A small binder has to hold a protein surface on which oily side chains, charges and polar backbone groups lie close together, and every polar group it takes from water needs a new partner. The site on the very short patch repair endonuclease from Pseudomonadota posed this problem across a strand and its neighbouring helices and loops.

Target sequence: MPVPSSAVSRRMARTRGKDNPRERELRSALHRQGLRFRIHYAIPGTKRSIDIAFTKWRLAVFCDGCFWHGCPIHATTPKTNQEWWKDKIATNKARDLDTDSRLTSAGWQVLRIWEHVTVDDAIALIRSQLQQISAREPARAQRANER

Starting minibinder, 83 residues: MSSSRPNLLYLSNNGKYIRIHFLFRDEDGKLINVKVESDDPEKAEAAVEAFNAEKPTREEIEEIVEELRKRGLEVEREELEAV

Folding the sequences together gives this model.
């Protein structure tokens, strides 16, 4: 049984979101903020993964491409703001809904950030969401200090 | 020329509600997050349509927030700490 060459295997690993320049920039900035997270964290029962997983706080962050996920701002101008948004939600609904449903059933909060959002704005929102989770889960915050 | 639309950062459906974050920079450069939650997909779509205006002012954002609240959506507005 033929196995893909190691060059093909490395290319496939790179193209599964690992080498997304926006995602890499966000990860570097999050690291400089002193935040701890896992990347490409596997979602059980699927071949999907969380782009940036704050596992202690169960915050799942996805870096959604404007092109692939139908960003309302970057759709073609006159004919697509509302109709295209509805069509893209319908077209992508099953996959993203299934992923989000699996994660929320497992106690995760999900945050999908479009690629046009600046890294600084994304960090500001991520920190706000982590703060809100920490405020609602005081036992989890205590354990952070013990580790 | 006019490119400062609200950022749609997050859409989640856990079978109970849809949560959307609209992220704006107001005329003073303050970063504003408007969080909208609804258990009704049609109301959530209405929020997306309401915030699809080009470059709303802070006053226009507040007017939209109040209208959505009157329609029964859960809307929270917060200033985020800049990074």
């Amino acid at each position: 049984m033929p196995v893909p060459s190691s060059a093909v295997s490395r290319r496939m690993a790179r193209t599964r979101g690992k080498d997304n320049p926006r995602e890499r920039e966000l990860r570097s900035a999050l690291h400089r903020q002193g935040l701890r997270f896992r990347i490409h964290y596997a979602i059980p029962g699927t071949k999907r993964s969380i782009d940036i997983a704050f596992t202690k706080w169960r915050l799942a962050v996805f870096c959604d491409g404007c092109f692939w996920h139908g960003c309302p701002i970057h759709a073609t101008t006159p004919k697509t703001n509302q109709e295209w948004w509805k069509d893209k939600i319908a077209t992508n609904k099953a996959r993203d809904l299934d992923t989000d449903s699996r994660l929320t059933s497992a106690g995760w909060q999900v945050l999908r950030i479009w690629e046009h959002v600046t890294v600084d704005d994304a960090i500001a929102l991520i920190r706000s969401q982590l703060q809100q989770i920490s405020a609602r889960e005081p036992a989890r915050a205590q354990r952070a200090n013990e580790r | 020329m006019s490119s400062s639309r609200p950022n749609l950062l997050y859409l989640s459906n856990n079978g109970k509600y849809i949560r959307i974050h609209f992220l704006f920079r107001d005329e003073d450069g303050k970063l504003i997050n408007v969080k909208v939650e609804s258990d009704d997909p049609e109301k959530a779509e209405a929020a997306v349509e309401a915030f699809n205006a080009e470059k709303p002012t802070r006053e226009e954002i507040e007017e939209i927030v109040e209208e959505l609240r009157k329609r029964g959506l859960e809307v929270e507005r917060e200033e985020l700490e800049a990074v």

All structures and effects on binding described here came from computation, and none from measurement. Each variant was made from, and compared with, the working design, meaning the best one up to that point. Substitutions always refer to the binder.

## Variant 1: E45V, L80F and E81M

Binder L80, in strand 4, rested against target A124 and L125. Its neighbour E81 grazed target A124, while binder E45, in helix 1, had no lasting contact. Together, E45V, L80F and E81M were predicted to be deleterious. No reliable bound arrangement emerged, so the loss could not be traced to one substitution, and the starting design was kept.

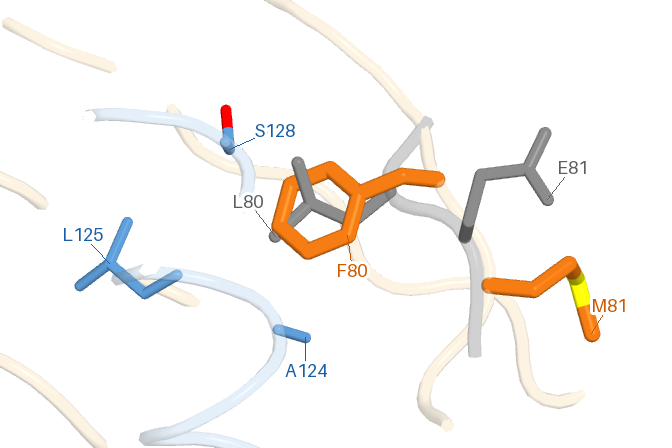
L80F and E81M near target A124, L125 and S128, with old side chains in gray, new ones in orange and target residues in blue. Each close-up shows one of several predicted models, with close polar atoms joined by dashes; the description keeps to bonds found in a majority of the models.

## Variant 2: N7Q, Y10R and N13V

Along binder strand 1, N7, Y10 and N13 lay against target V117, L111 and L97, respectively. The combination of N7Q, Y10R and N13V was predicted to be deleterious and could not be placed with confidence. Trading an aromatic ring for a charge beside a leucine may have contributed.

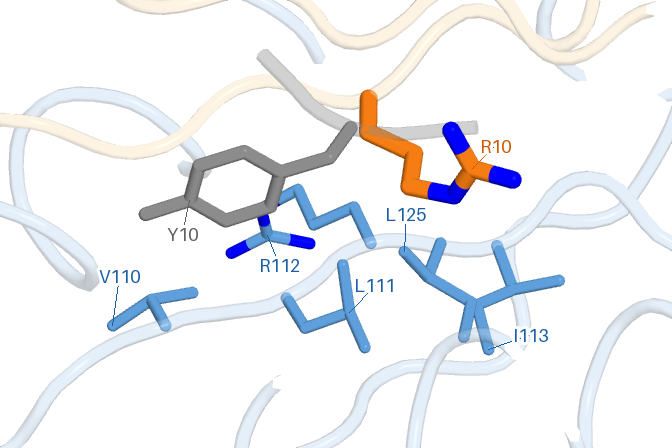
Y10R with target L111, R112, I113 and L125.

## Variant 3: N14R

N14R replaced a loop asparagine that only brushed target T104. The predicted effect was deleterious, and the binding geometry became uncertain. So faint an original contact explained little, although a long, charged side chain may have fitted this loop poorly.

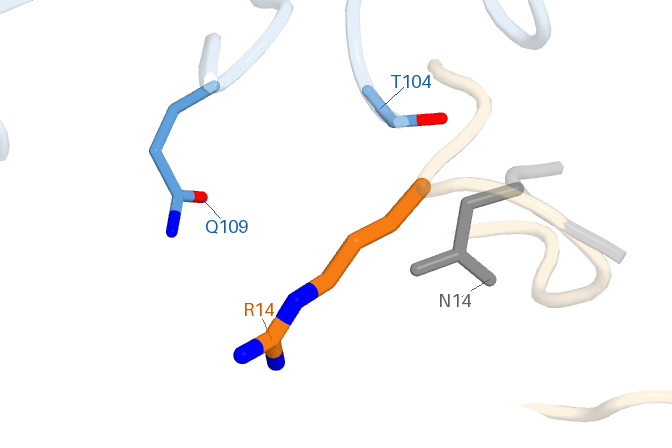
N14R beside target T104 and Q109.

## Variant 4: N52Q

Binder N52 sat in a loop with no persistent target contact. Lengthening it by one methylene group, as N52Q, was predicted to be neutral. The glutamine reached target I73, and binder L9 settled against target I113, but this extra packing apparently added little and the substitution was not kept.

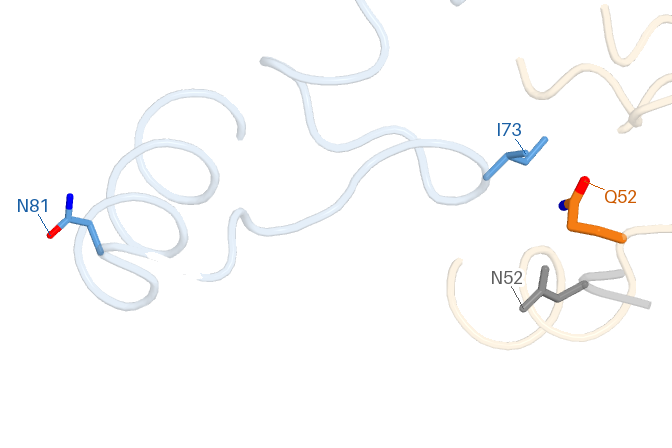
N52Q with target I73 and N81.

## Variant 5: N52D

At the same noncontacting position, N52D exchanged the amide for a carboxylate. This was predicted to be deleterious, with no dependable model of the complex. Since glutamine had been tolerated, the likely difficulty was a negative charge near the nonpolar target I73.

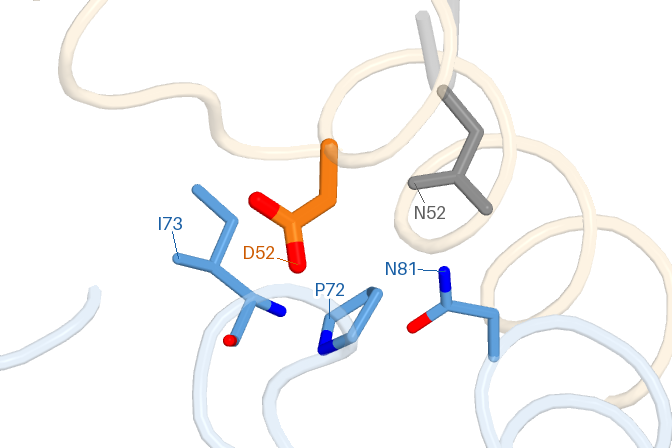
N52D laid onto the earlier design's pose, near target P72, I73 and N81.

## Variant 6: L11K, L23R and L80F

L11K, L23R and L80F replaced three leucines. The first lightly touched target R112, the second skimmed target D121, and the third packed against target A124 and L125. The set was predicted to be neutral and was not retained.

The binder shifted: K11 made a backbone hydrogen bond with target R112 and leaned on target W114, R23 formed a salt bridge with target D121, and strand 1 gained further contacts. However, binder R25 lost its own bridge to that aspartate, and binder F80 and V83 lost their hold on the target helix. Gains and losses plausibly cancelled.

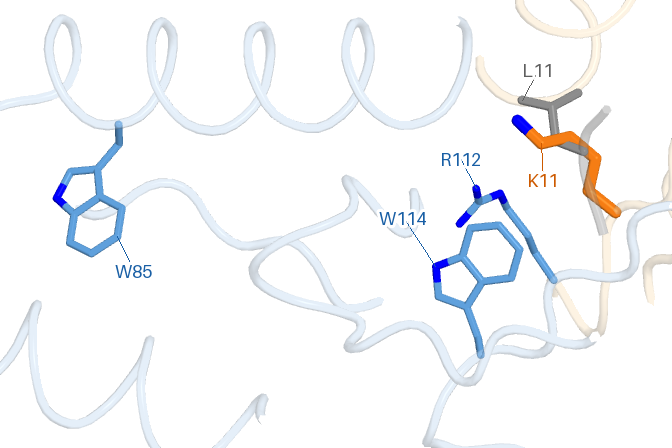
L11K among target W85, R112 and W114.

## Variant 7: P6E, L31D and E78H

Binder P6 grazed target I73, L31 packed against target D121, and E78 hydrogen-bonded to target S128. Introducing P6E, L31D and E78H was predicted to be deleterious and left the complex poorly defined. Repulsion between the new D31 and target D121 was one possible cause.

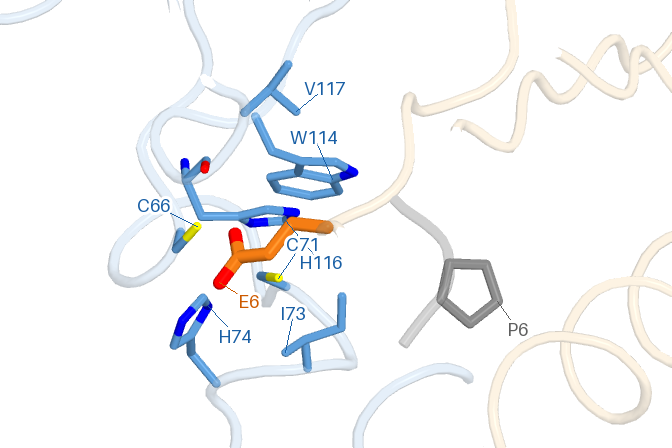
P6E superimposed on the earlier design's pose, near target I73, H74, W114 and H116.

## Variant 8: L8I

Binder L8 nestled against target P72 and W114. L8I, which moved the side chain's branch closer to the backbone, was predicted to be deleterious. No trustworthy pose was found. Because the two residues are equally large and both nonpolar, shape probably mattered here.

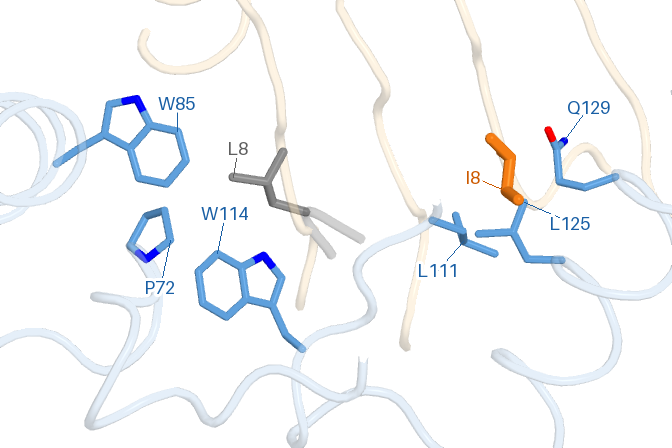
L8I laid onto the earlier design's pose, with target P72, W85 and W114.

## Variant 9: N7Y, L8I and R25K

This variant combined L8I, at the contact with target P72 and W114, with N7Y and R25K. Binder N7 had touched target V117, and R25 had paired with target D121. The prediction was again deleterious, without a settled binding mode. L8I had been unfavorable alone, so little could be concluded about its companions.

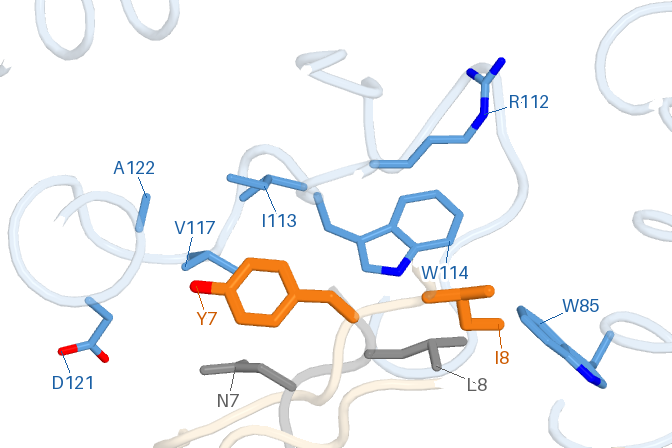
N7Y and L8I overlaid on the earlier design's pose, with target W114, V117 and D121.

## Variant 10: S12T

Binder S12 made glancing contacts with target D100, T104 and V110. Adding a methyl group through S12T was predicted to be deleterious, and the binder could no longer be positioned reliably. Threonine keeps the hydroxyl, which suggested that there was little room for a branch.

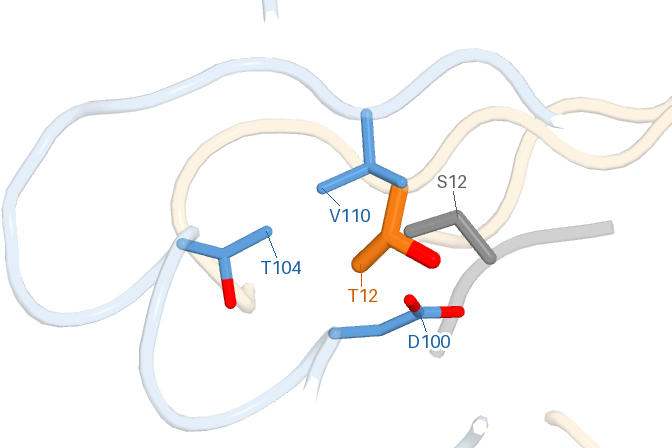
S12T beside target D100, T104 and V110.

## Variant 11: L9A, L11Q and N14P

L9A, L11Q and N14P altered three loosely engaged residues. Binder L9 skimmed target L111, R112, W114 and V117, while L11 brushed target R112 and N14 brushed target T104. The combination was predicted to be beneficial and became the working design.

In a shifted pose, A9 packed against target I113, Q11 hydrogen-bonded to target Q109, and P14 lay on target G107, W108 and Q109. The unchanged binder S12 gained a hydrogen bond to target D100 and a backbone bond with target V110. The smaller alanine may have let the strands approach, and proline may have stiffened the loop, but no substitution was tested alone.

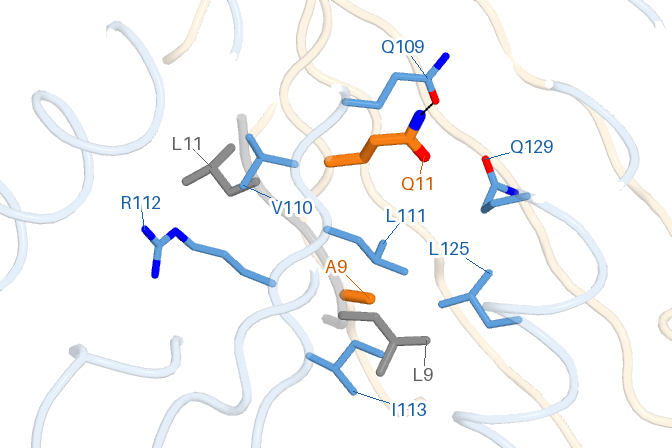
L9A and L11Q with target Q109, V110, L111, R112 and I113.

## Variant 12: L80R

In the new working design, binder L80 still covered target A124 and L125. L80R was predicted to be strongly deleterious and gave no convincing complex. That nonpolar patch probably offered arginine nothing to repay the cost of leaving water.

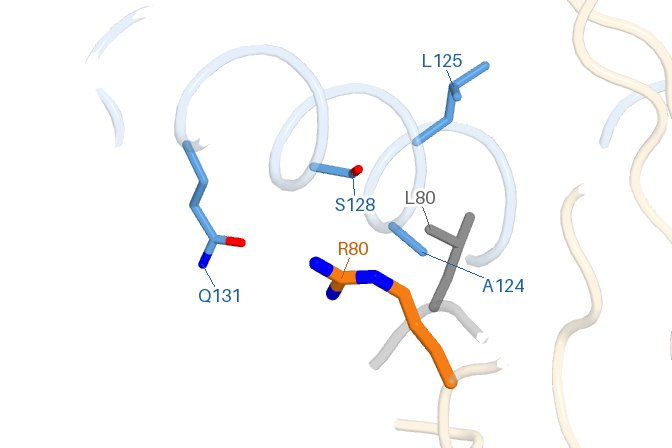
L80R laid onto the earlier design's pose, near target A124, L125 and S128.

## Variant 13: R5E, N7Y and P14D

Binder R5 grazed target I73. N7 now touched target H116 and V117 and hydrogen-bonded to target D121, while P14 rested on target G107 through Q109. R5E, N7Y and P14D together had a strongly deleterious predicted effect. The pose was unresolved, leaving added negative charge, tyrosine's bulk and the loss of proline all as possible causes.

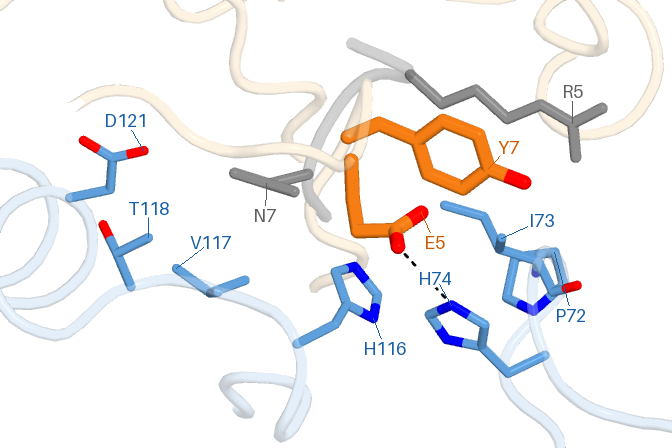
N7Y and R5E near target I73, H116, V117 and D121.

## Variant 14: S12G

S12G removed the side chain from the serine that bonded to target D100 and the backbone of target V110. It was predicted to be strongly deleterious. Glycine kept neither bond and merely brushed V110. Binder P14 also left target G107, although P6 gained contact with target I73. Taken with S12T, this suggested that serine supplied a hydroxyl without threonine's bulk or glycine's flexibility.

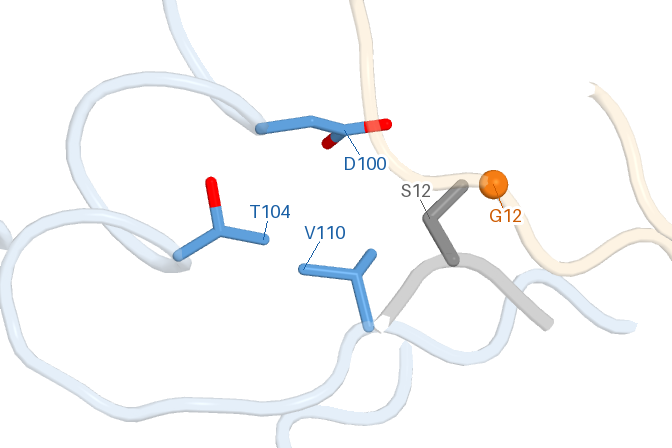
S12G with target D100, T104 and V110.

## Variant 15: A9R

The methyl group of binder A9 sat against target I113. For A9R, the prediction was strongly deleterious, and no clear bound structure remained. A long, charged side chain probably could not fit this close, nonpolar contact.

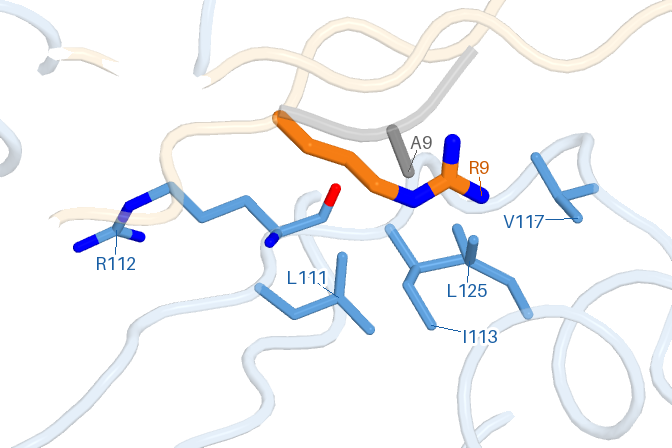
A9R among target L111, I113, V117 and L125.

## Variant 16: L8W, Q11S and L80I

Binder L8 contacted target P72, I73 and W114, Q11 bonded to target Q109, and L80 covered target A124 and L125. Jointly, L8W, Q11S and L80I were predicted to be deleterious. Tryptophan additionally reached target C71 and H116, and binder Y10 met target R112. However, S11 traded the hydrogen bond for packing on target L111, and I80 lost target L125. These losses may have outweighed the broader contact.

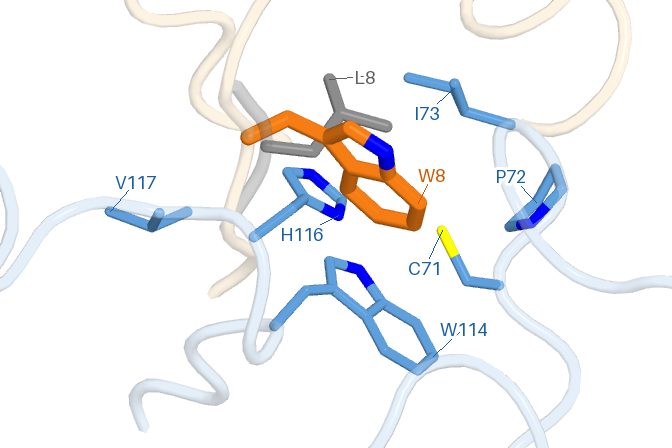
L8W with target C71, P72, I73, W114 and H116.

## Variant 17: E45L

E45L replaced a helix 1 glutamate that had no steady partner on the target. It was predicted to be strongly beneficial and was carried forward. Leucine made no stable target contact either, so direct contacts did not explain the gain.

A close approach between the like charges of binder R19 and target R136 disappeared, but that had also happened in variants 14 and 16. Leucine may instead have stabilized the binder's helix or removed an unhelpful charge. The earlier E45V offered no clean comparison, since it came with two other substitutions in a different background.

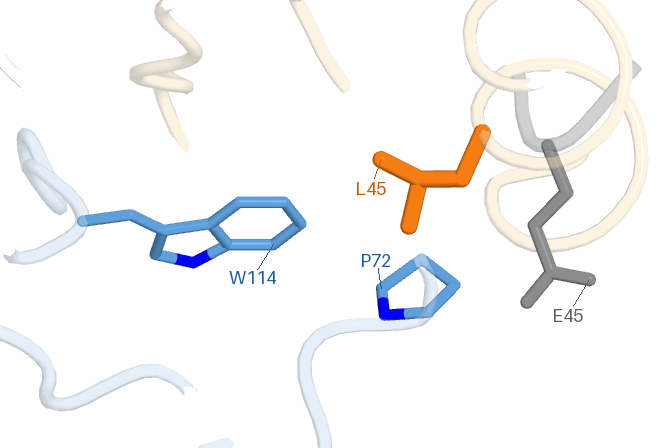
E45L with target P72 and W114.

## Variant 18: M1Q

The binder's first residue had no sustained contact with the target. M1Q was predicted to be neutral and was not adopted. Glutamine was equally unengaged, as would be expected of a free chain end.

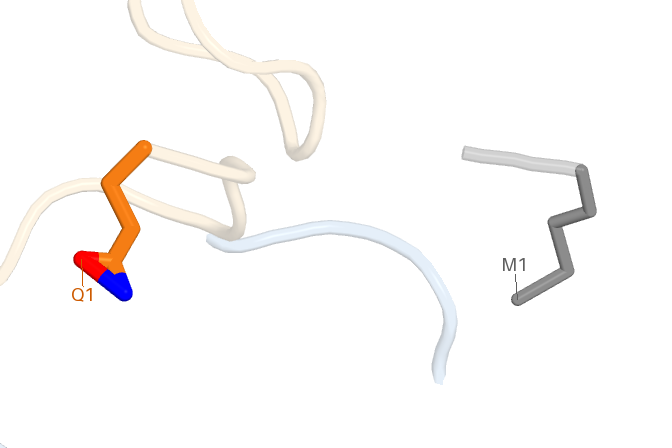
M1Q, with the old binder laid onto the new pose and no target residue close enough to be drawn.

## Variant 19: P6W, N7R and Y10R

Binder P6 had no regular contact, N7 touched target V117, and Y10 both packed against target R112 and bonded to its backbone. P6W, N7R and Y10R were together predicted to be strongly deleterious.

Yet W6 brushed target I73 and H116, R7 formed a salt bridge with target D121, and R10 formed one with target D100 while keeping its backbone bond. Binder L8 also gained contacts. None of this explained the outcome, though desolvating two arginines and losing the tyrosine's packing may have cost more than the bridges returned.

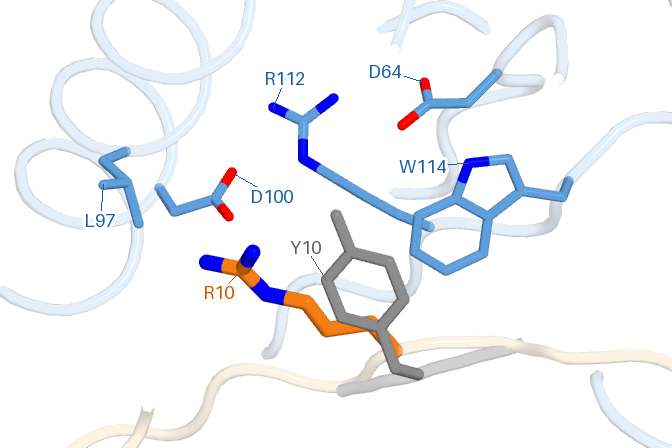
Y10R near target L97, D100, R112 and W114.

## The resulting design

The best design was variant 17, which carried L9A, L11Q, N14P and E45L. Relative to the start, these substitutions were predicted to be strongly beneficial, and the interface was modelled with confidence.

Final sequence: MSSSRPNLAYQSNPGKYIRIHFLFRDEDGKLINVKVESDDPEKALAAVEAFNAEKPTREEIEEIVEELRKRGLEVEREELEAV

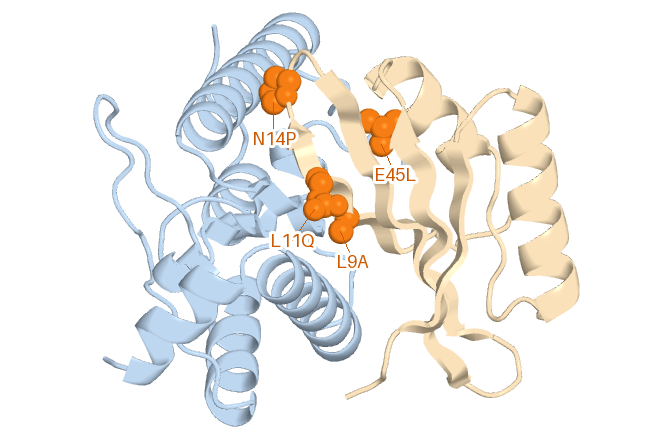
The final complex, with the target in pale blue, the binder in pale orange and the side chains that differ from the start as orange spheres.

The predictions favored a binder whose first strand paired with the target's strand, through backbone hydrogen bonds from binder L8, Y10 and S12 to target W114, R112 and V110. Single substitutions supported leucine over isoleucine at position 8, a small nonpolar residue over arginine at position 9 against target I113, and serine at position 12 beside target D100. Evidence for binder N7, Y10, Q11 and P14 came only from combinations. In the final model, Q11 bonded to target Q109 and Q129, and P14 had moved onto target L97, D100 and S101.

A target helix provided a second foothold. Binder H21 and L80 covered target L125, V83 lay on target D120 and I123, and R25 and L31 met target D121. The predictions favored leucine at binder position 80, and also at position 45, outside the direct interface. They disfavored charges against nonpolar patches, and either a branch or a missing side chain at position 12. Extra contacts, even salt bridges, were no assurance of better predicted binding.